Biochemist: The target is the 16S rRNA (guanine(966)-N(2))-methyltransferase RsmD from Pseudomonadota.

Target sequence: MRIVGGALGGRPLVAPKGRETRPTTDRTRESLFNILTHRADLSLEGARILDLFAGSGALGFEAISRGGAFCLFVDIAAGARGAIRENQMALGLAGRTRLHRRSATALGPKPSGMGPPFDLAFLDPPYGEGFVAPALDALRSGQWMATGALVVAEMAQTDETPQVTGYALDDERRFGDTKIVFLIVEEGL

Starting binder sequence: MIFYPEELNDDADRAFDRLRDRMMAMMARGELKDDDEATRWFRREFRRAIRREARRRGIELDD

Predicted structure:
């Protein structure tokens, strides 16, 4: 797999060991970022990105390549963290990225040292585990996202679209067997 | 590329964070000339840190 576009376009990405490639392909990622770059309500340039269930970090690294300022990767799996660290080093991004070993469904409050709230979050959990709604709740309760921020949740087409307090459904797109849901973070408590 | 067993993942997390903070401070002081030098420094220091921790634990690493 590789970064598709932006300043790092064409650079290879290491995948986590012992896992086959997820349905999110280079082409699906290209299509997603075409949608993101054409949104009037999001600027990738200077964006602070949160990549939950990050895996190889492909979504977060793509966002950085397209002008993002900072990405926090979150994954509890040792294979994913090893792959993300290797990709961070190979791409020269140790200073513009962080990696946390946390459950995306139990993030806790955003640490004060993590800087401002995030502008864009990706949620790409294992399908059929019901992790999307708890992760959305964790983001809200920990105050991780700015008001008006975009959350991009990937799930199986057959998975129920979550209705979670604090988020407005903005759009929903189908990519084969994958459903991508676009949520806007609402103000306040 | 640095391969190491799962037992060293927590050590790797700590070393990476520690070395990132050092690298950023060195760049701010002008002790690393550009991004390429900083990347080479970081990869070298991370490998050294992991090898040191492996030796401390009696773990053999691939080259």
């Amino acid at each position: 797999m590789r970064i598709v576009g932006g300043a790092l376009g064409g650079r290879p990405l290491v995948a986590p060991k012992g896992r086959e490639t997820r349905p999110t392909t280079d082409r699906t990622r290209e299509s997603l970022f075409n949608i993101l770059t054409h949104r009037a309500d999001l600027s990738l340039e200077g964006a602070r990105i949160l990549d939950l269930f990050a895996g190889s970090g492909a979504l977060g690294f793509e966002a950085i390549s397209r002008g993002g300022a900072f990405c926090l990767f979150v994954d509890i799996a040792a294979g994913a963290r090893g792959a993300i660290r290797e990709n961070q080093m190979a791409l020269g991004l140790a200073g513009r990225t962080r990696l946390h070993r946390r459950s995306a469904t139990a993030l806790g409050p955003k640490p004060s040292g993590m800087g401002p709230p995030f502008d864009l979050a990706f949620l790409d959990p294992p399908y059929g585990e019901g992790f999307v709604a708890p992760a959305l709740d964790a983001l809200r309760s920990g105050q991780w996202m700015a008001t008006g921020a975009l959350v991009v949740a990937e799930m199986a087409q057959t998975d129920e679209t979550p209705q979670v307090t604090g988020y407005a459904l903005d759009d929903e797109r189908r990519f084969g067997d994958t459903k991508i849901v676009f949520l806007i973070v609402e103000e306040g408590l | 590329m640095i391969f190491y067993p799962e037992e060293l993942n927590d050590d790797a997390d700590r070393a990476f964070d520690r070395l990132r903070d050092r690298m950023m401070a060195m760049m701010a002081r002008g002790e690393l000339k550009d991004d390429d030098e900083a990347t080479r420094w970081f990869r070298r220091e991370f490998r050294r840190a992991i090898r040191r921790e492996a030796r401390r634990r009696g773990i053999e690493l691939d080259d």

Structural biologist: All the structures and changes in binding here are computed, not measured.

Biochemist: The first trial is T39V, in the binder's second helix, where threonine rests against target G92. True or false: the variant is predicted to bind less tightly than the starting design.

Structural biologist: True. Valine still meets G92, but binder R43 loses touch with target M89. Valine has much the same shape as threonine, so the missing hydroxyl may matter. The starting design remains the current lead.

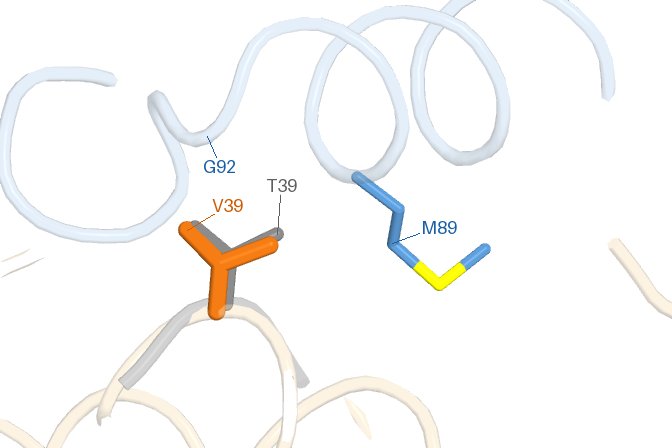
T39V beside target M89 and G92, with the old side chain gray, the new one orange and target residues blue. In every panel, a dashed line is a polar contact in that particular model; the text counts only contacts that most of the models share.

Biochemist: M24F changes a first-helix methionine lying against target G95. Up, down or flat for predicted binding?

Structural biologist: Sharply down. No reliable bound arrangement emerges. A rigid ring may not fit where a flexible methionine can bend around the target's loop.

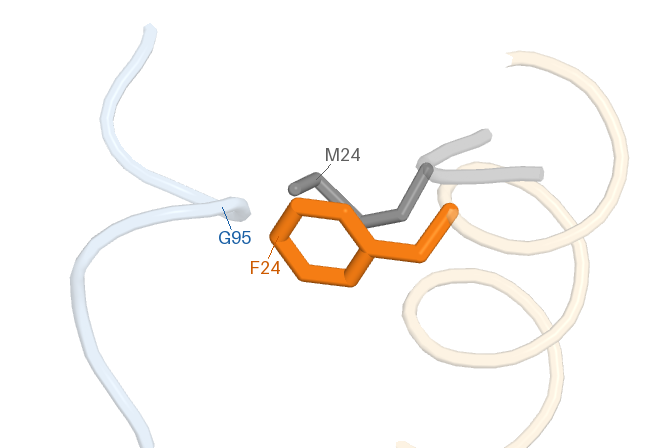
M24F near target G95.

Biochemist: Its neighbor in the binder, M23, touches target A94. Pick the word for modelled binding with M23R: stronger or weaker?

Structural biologist: Much weaker, again without a trustworthy pose. Alanine offers only a methyl group, so arginine's charge probably finds no partner there.

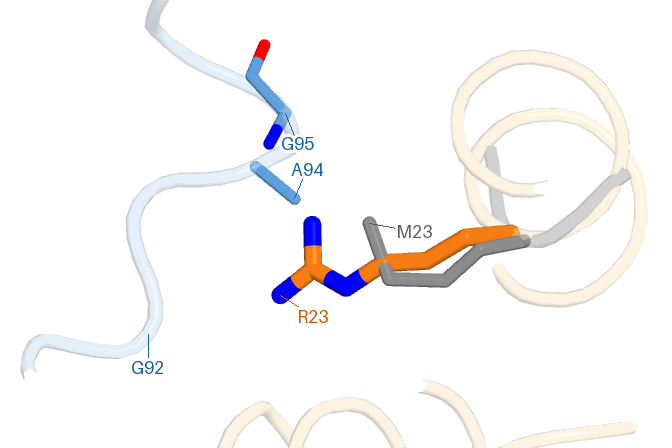
M23R, laid onto the earlier design's pose, near target G92, A94 and G95.

Biochemist: E6, in the first helix, only grazes target A78. Answer with up, down or flat: how does E6N affect predicted binding?

Structural biologist: Flat. Asparagine grazes A78 too, and binder M24 slips off target G95 at no evident cost. The charge at position 6 seems unimportant. The current lead stays.

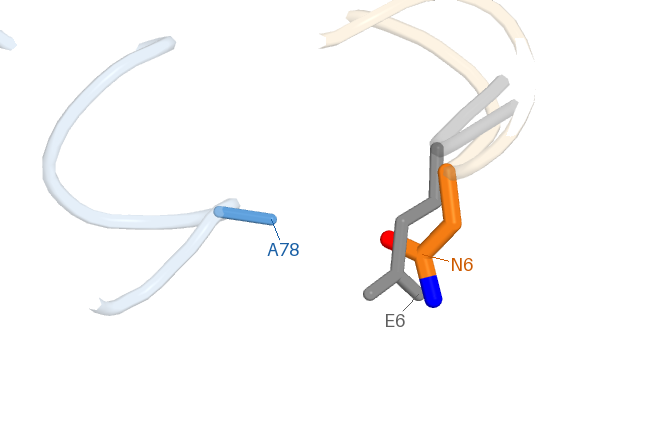
E6N beside target A78.

Biochemist: Now N9Q+F16L+F46P. Binder N9 touches target A78 and hydrogen-bonds to R85. Binder F16 lies against target R85, Q88, M89 and A94, and binder F46 against M89. Is binding expected to improve?

Structural biologist: No, it gets far worse, and the binder shifts. Q9 bonds to target R81 instead, L16 keeps only R85, and P46 has no stable contact. New salt bridges to target R98 and R101 don't compensate. Losing two rings and putting proline in a helix could both hurt, but I can't separate the effects.

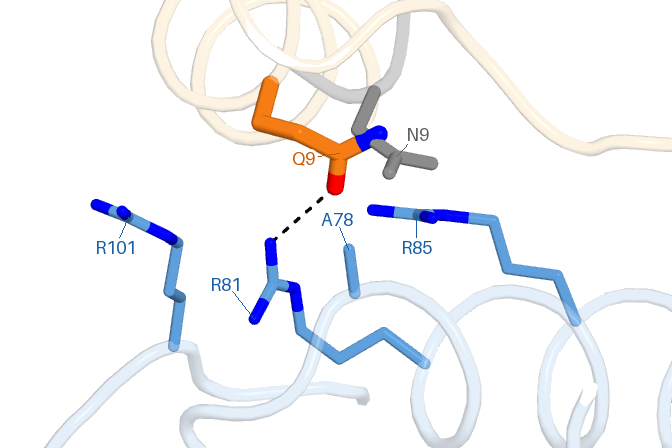
N9Q with target A78, R81, R85 and R101.

Biochemist: In E6P+A12S+R20I, all in the first helix, E6 brushes target A78 and A12 touches target R85. R20 meets target A94 and R98, whose positive charge it shares. True or false: predicted binding is weaker than the current lead's.

Structural biologist: True, by a wide margin, and no dependable pose remains. Charge repulsion should ease, but all three replacements favor helices less than the originals do. That is one possible cause, with no single mutation identifiably responsible.

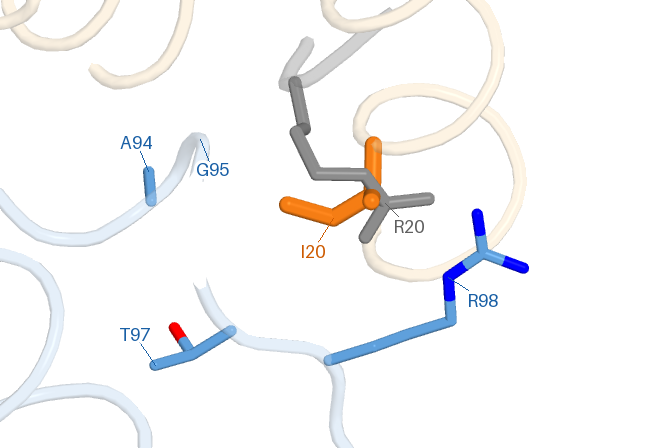
R20I near target A94, G95, T97 and R98.

Biochemist: R47, in the second helix, has no lasting target contact. Up, down or flat: computed binding after R47Y?

Structural biologist: Up. Tyrosine hydrogen-bonds to target E86 and leans on M89, while binder F46 gains contact with target R85. A ring tipped with a hydroxyl seems well suited to a methionine beside a carboxylate. This becomes the current lead.

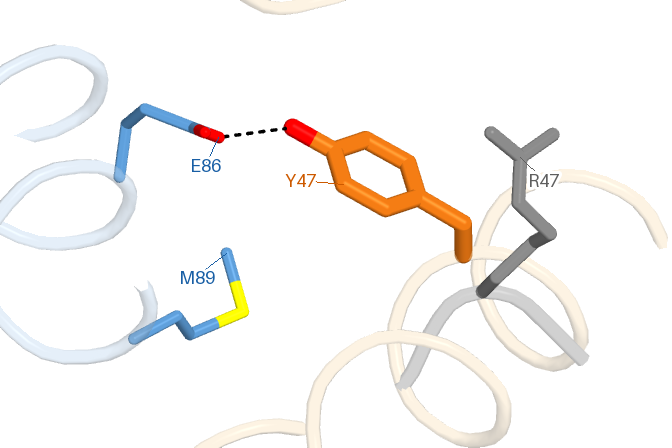
R47Y with target E86 and M89.

Biochemist: In that design, M1 in the binder's opening loop holds no steady contact. Is M1P predicted to bind more strongly or more weakly?

Structural biologist: More strongly. Proline settles against target V14, offering a small nonpolar contact and perhaps stiffening a loose end. It joins Y47 in the current lead.

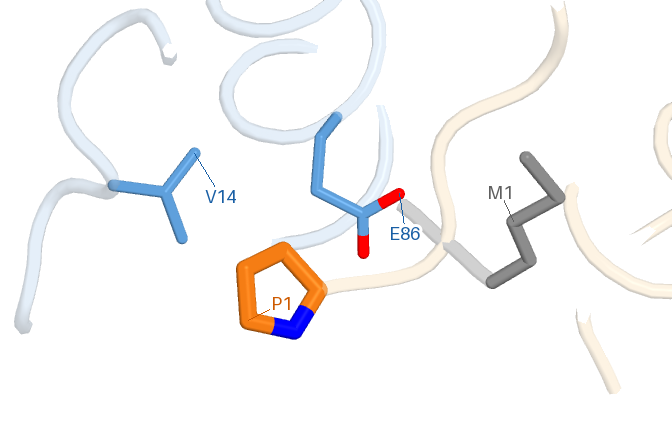
M1P, with the old binder laid onto the new pose, near target V14 and E86.

Biochemist: D13, in the first helix, forms salt bridges with target R81 and R85. How does D13E move predicted binding: up, down or flat?

Structural biologist: Far down. Both bridges survive, but binder N9 loses target A78 and R85, and binder A12 also loses R85. The extra methylene probably holds this stretch of helix away from the target, so matching the charge isn't enough.

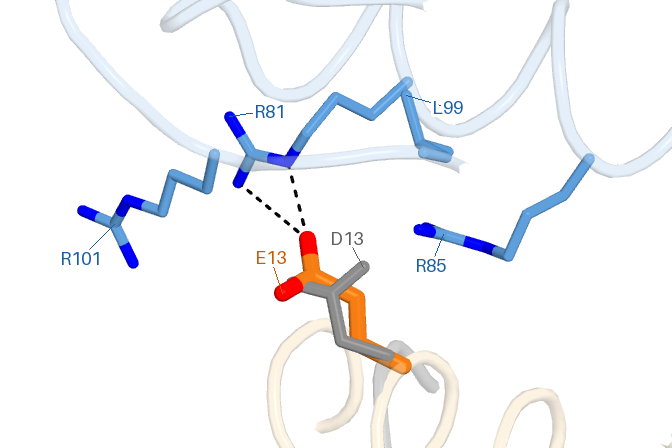
D13E among target R81, R85, L99 and R101.

Biochemist: Binder F46 now sits against target R85 and M89. Does F46W improve modelled binding?

Structural biologist: No, it's much worse. Tryptophan reaches both, but first-helix contacts disappear: N9 with target A78, A12 with R85, and R20 with G95. The wider double ring may wedge the partners apart.

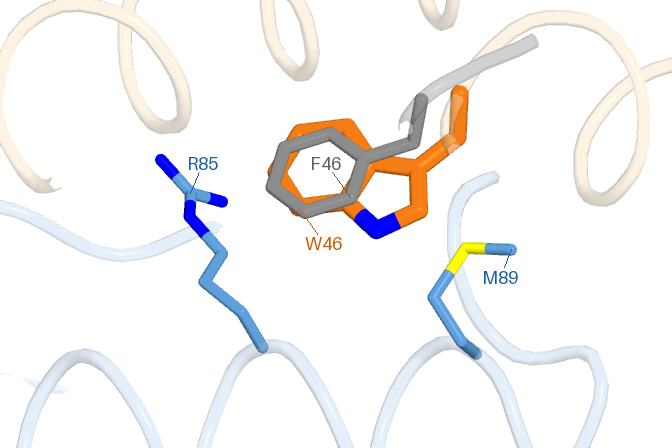
F46W against target R85 and M89.

Biochemist: Take R20Y+T39S+F42L. Binder R20 touches target A94, G95 and the like-charged R98. In the second helix, T39 touches target G92, and F42 touches target M89 and A94. True or false: this is expected to bind less tightly than the current lead.

Structural biologist: False, it binds more tightly in the prediction. Y20 lies along target T97 and R98 and hydrogen-bonds to the T97 backbone. S39 touches target M89 and G92 and bonds to the backbone of L93 and A94, while L42 keeps M89. Binder D13 adds a salt bridge to target R101, though binder N9 and A12 let go of R85. Less repulsion and new backbone bonds plausibly help, but the credit belongs to the set, and all three carry forward.

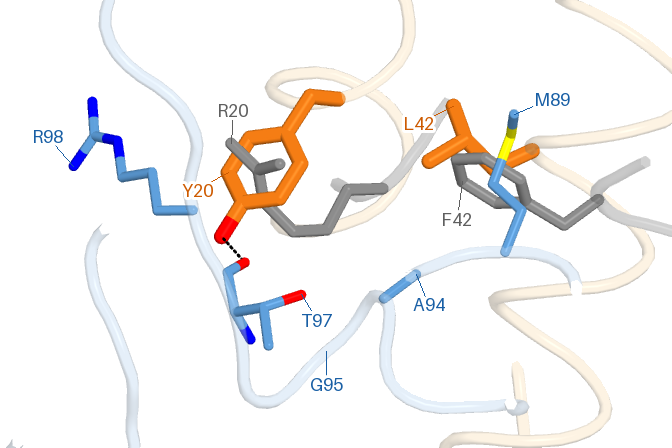
R20Y and F42L with target M89, A94, G95, T97 and R98.

Biochemist: S39G removes the serine that touches target M89 and G92 and bonds to L93 and A94. Predicted binding: up, down or flat?

Structural biologist: Down. Glycine makes no stable contact, and binder D35 loses target R96. Both glycine and valine lack a hydroxyl, suggesting that this site wants one for the loop's exposed backbone. Serine stays.

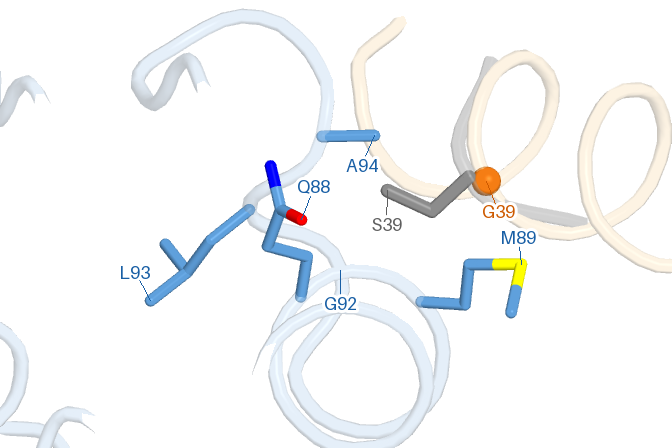
S39G near target Q88, M89, G92, L93 and A94.

Biochemist: D35, in the second helix, rests against target G95 and R96. Choose for D35E: stronger or weaker in the model?

Structural biologist: Neither, about equal. Glutamate keeps both contacts and adds a hydrogen bond to the G95 backbone. That bond may only offset the cost of ordering a longer side chain. The current lead keeps aspartate.

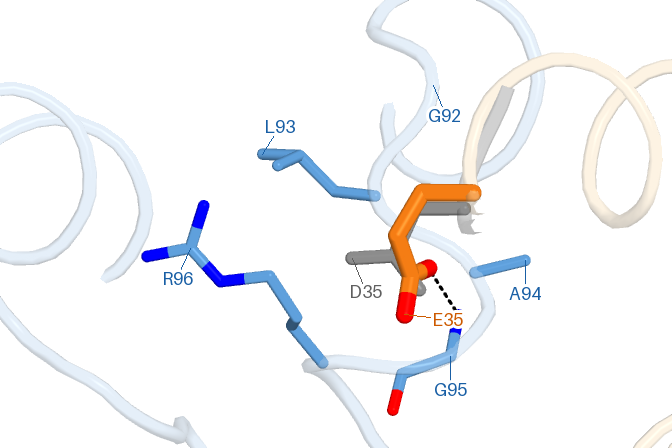
D35E along the target loop from G92 to R96.

Biochemist: Next is I2V+M27A+F46I. I2, in the opening loop, has no steady contact, first-helix M27 touches target G95, and binder F46 touches target R85. Up, down or flat for computed binding?

Structural biologist: Steeply down. V2 reaches target V14 and E86, and I46 meets M89, but A27 loses contact. Binder Y4 and Y47 lose their hydrogen bonds to target R85 and E86, respectively, and binder F16 leaves M89. Removing the ring at 46 may disturb that cluster, although the other mutations could contribute.

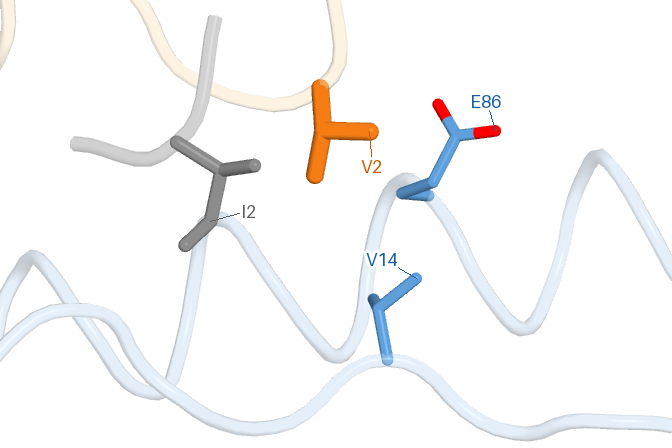
I2V, with the old binder laid onto the new pose, near target V14 and E86.

Biochemist: F46Y changes that same phenylalanine against target R85. Does predicted binding get better?

Structural biologist: Yes. Tyrosine touches target R85 and M89 and hydrogen-bonds to R85. The binder's opening loop also gains contacts, I2 with target E86 and F3 with target V14 and P16. Tyrosine probably adds a polar partner for arginine without tryptophan's width. This is the new current lead.

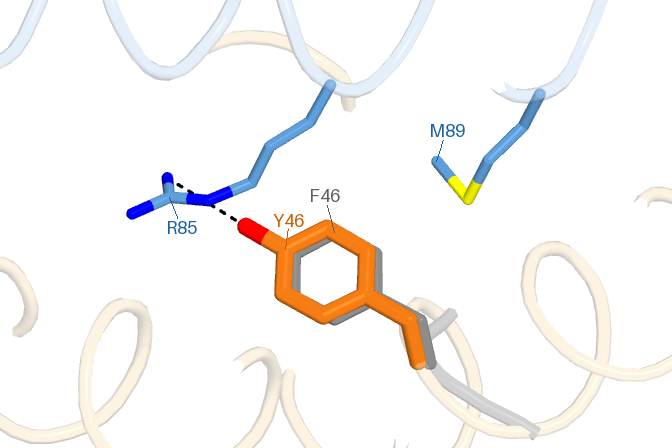
F46Y with target R85 and M89.

Biochemist: Consider F3H+E6P+D35E. Binder F3 nestles against target V14, P16, K17 and G79, binder E6 has no stable contact, and binder D35 touches target R96. True or false: predicted binding falls below the current lead's.

Structural biologist: False, it's roughly equal. H3 and P6 make no steady contacts, binder I2 loses its contacts, and binder Y4 loses its bond to target R85. Meanwhile, binder P1 reaches target E86, and E35 again bonds to the G95 backbone. Either the opening loop's contacts matter little or the gains offset them. None of these mutations is kept.

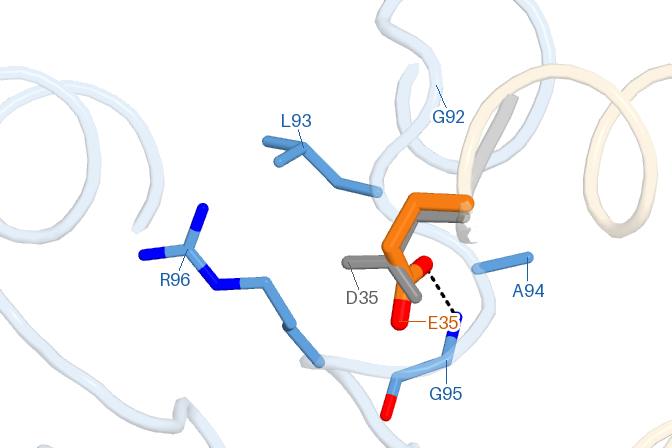
D35E beside target G92, L93, A94, G95 and R96.

Biochemist: With F16L+D21G+L42K, binder F16 starts against target R85 and M89, first-helix D21 just skims target R98, and binder L42 touches M89. Up, down or flat in the prediction?

Structural biologist: Far down, with no credible bound pose. Shrinking F16 and putting a charge at 42 could spoil the nonpolar cover around target M89, and glycine could loosen the helix. Their separate effects are unknown.

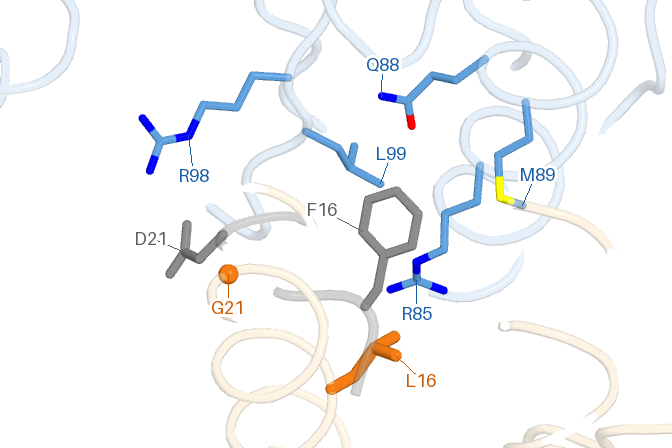
F16L and D21G, laid onto the earlier design's pose, near target R85, Q88, M89, R98 and L99.

Biochemist: Which design is best overall?

Structural biologist: The one carrying M1P+R20Y+T39S+F42L+F46Y+R47Y. It is predicted to bind far better than the starting design, with a confidently modelled interface.

Final sequence: PIFYPEELNDDADRAFDRLYDRMMAMMARGELKDDDEASRWLRREYYRAIRREARRRGIELDD

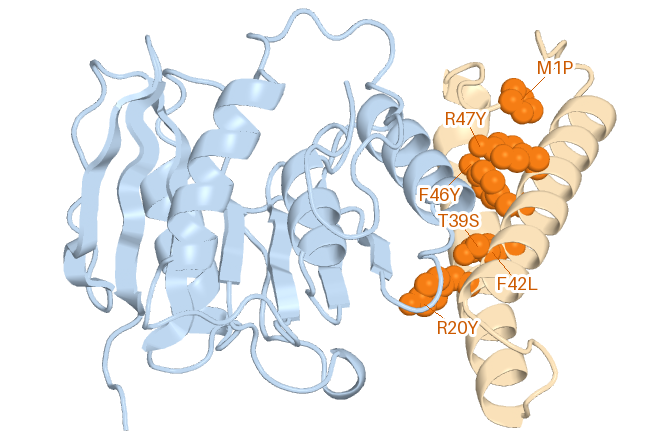
The whole final complex, with the target pale blue, the binder pale orange and side chains that differ from the start as orange spheres.

Biochemist: So what does this target want from a binder?

Structural biologist: The predictions favor covering target M89 with aromatic and other nonpolar groups, here from binder F16, L42, Y46 and Y47. Those two tyrosines also offer hydroxyls to target R85 and E86, and binder R43 pairs with E86. Target R81, R85 and R101 suit acidic partners, especially a short aspartate at binder position 13, with D10 helping at R101.

Along target G92 to R98, they favor hydrogen bonds to the backbone from binder S39 and Y20, although Y20 and L42 appear only as part of a combined change. Flexible methionines at binder positions 23 and 24 fare better than the replacements tried. Proline helps at position 1, while positions 6 and 35 tolerate modest changes.

The predictions argue against a longer acid at 13, a positive charge at 23, a bulky ring at 24, losing the hydroxyl at 39, and tryptophan at 46. Combinations that remove the ring at 16 or 46 also fare badly, though the cause is less certain.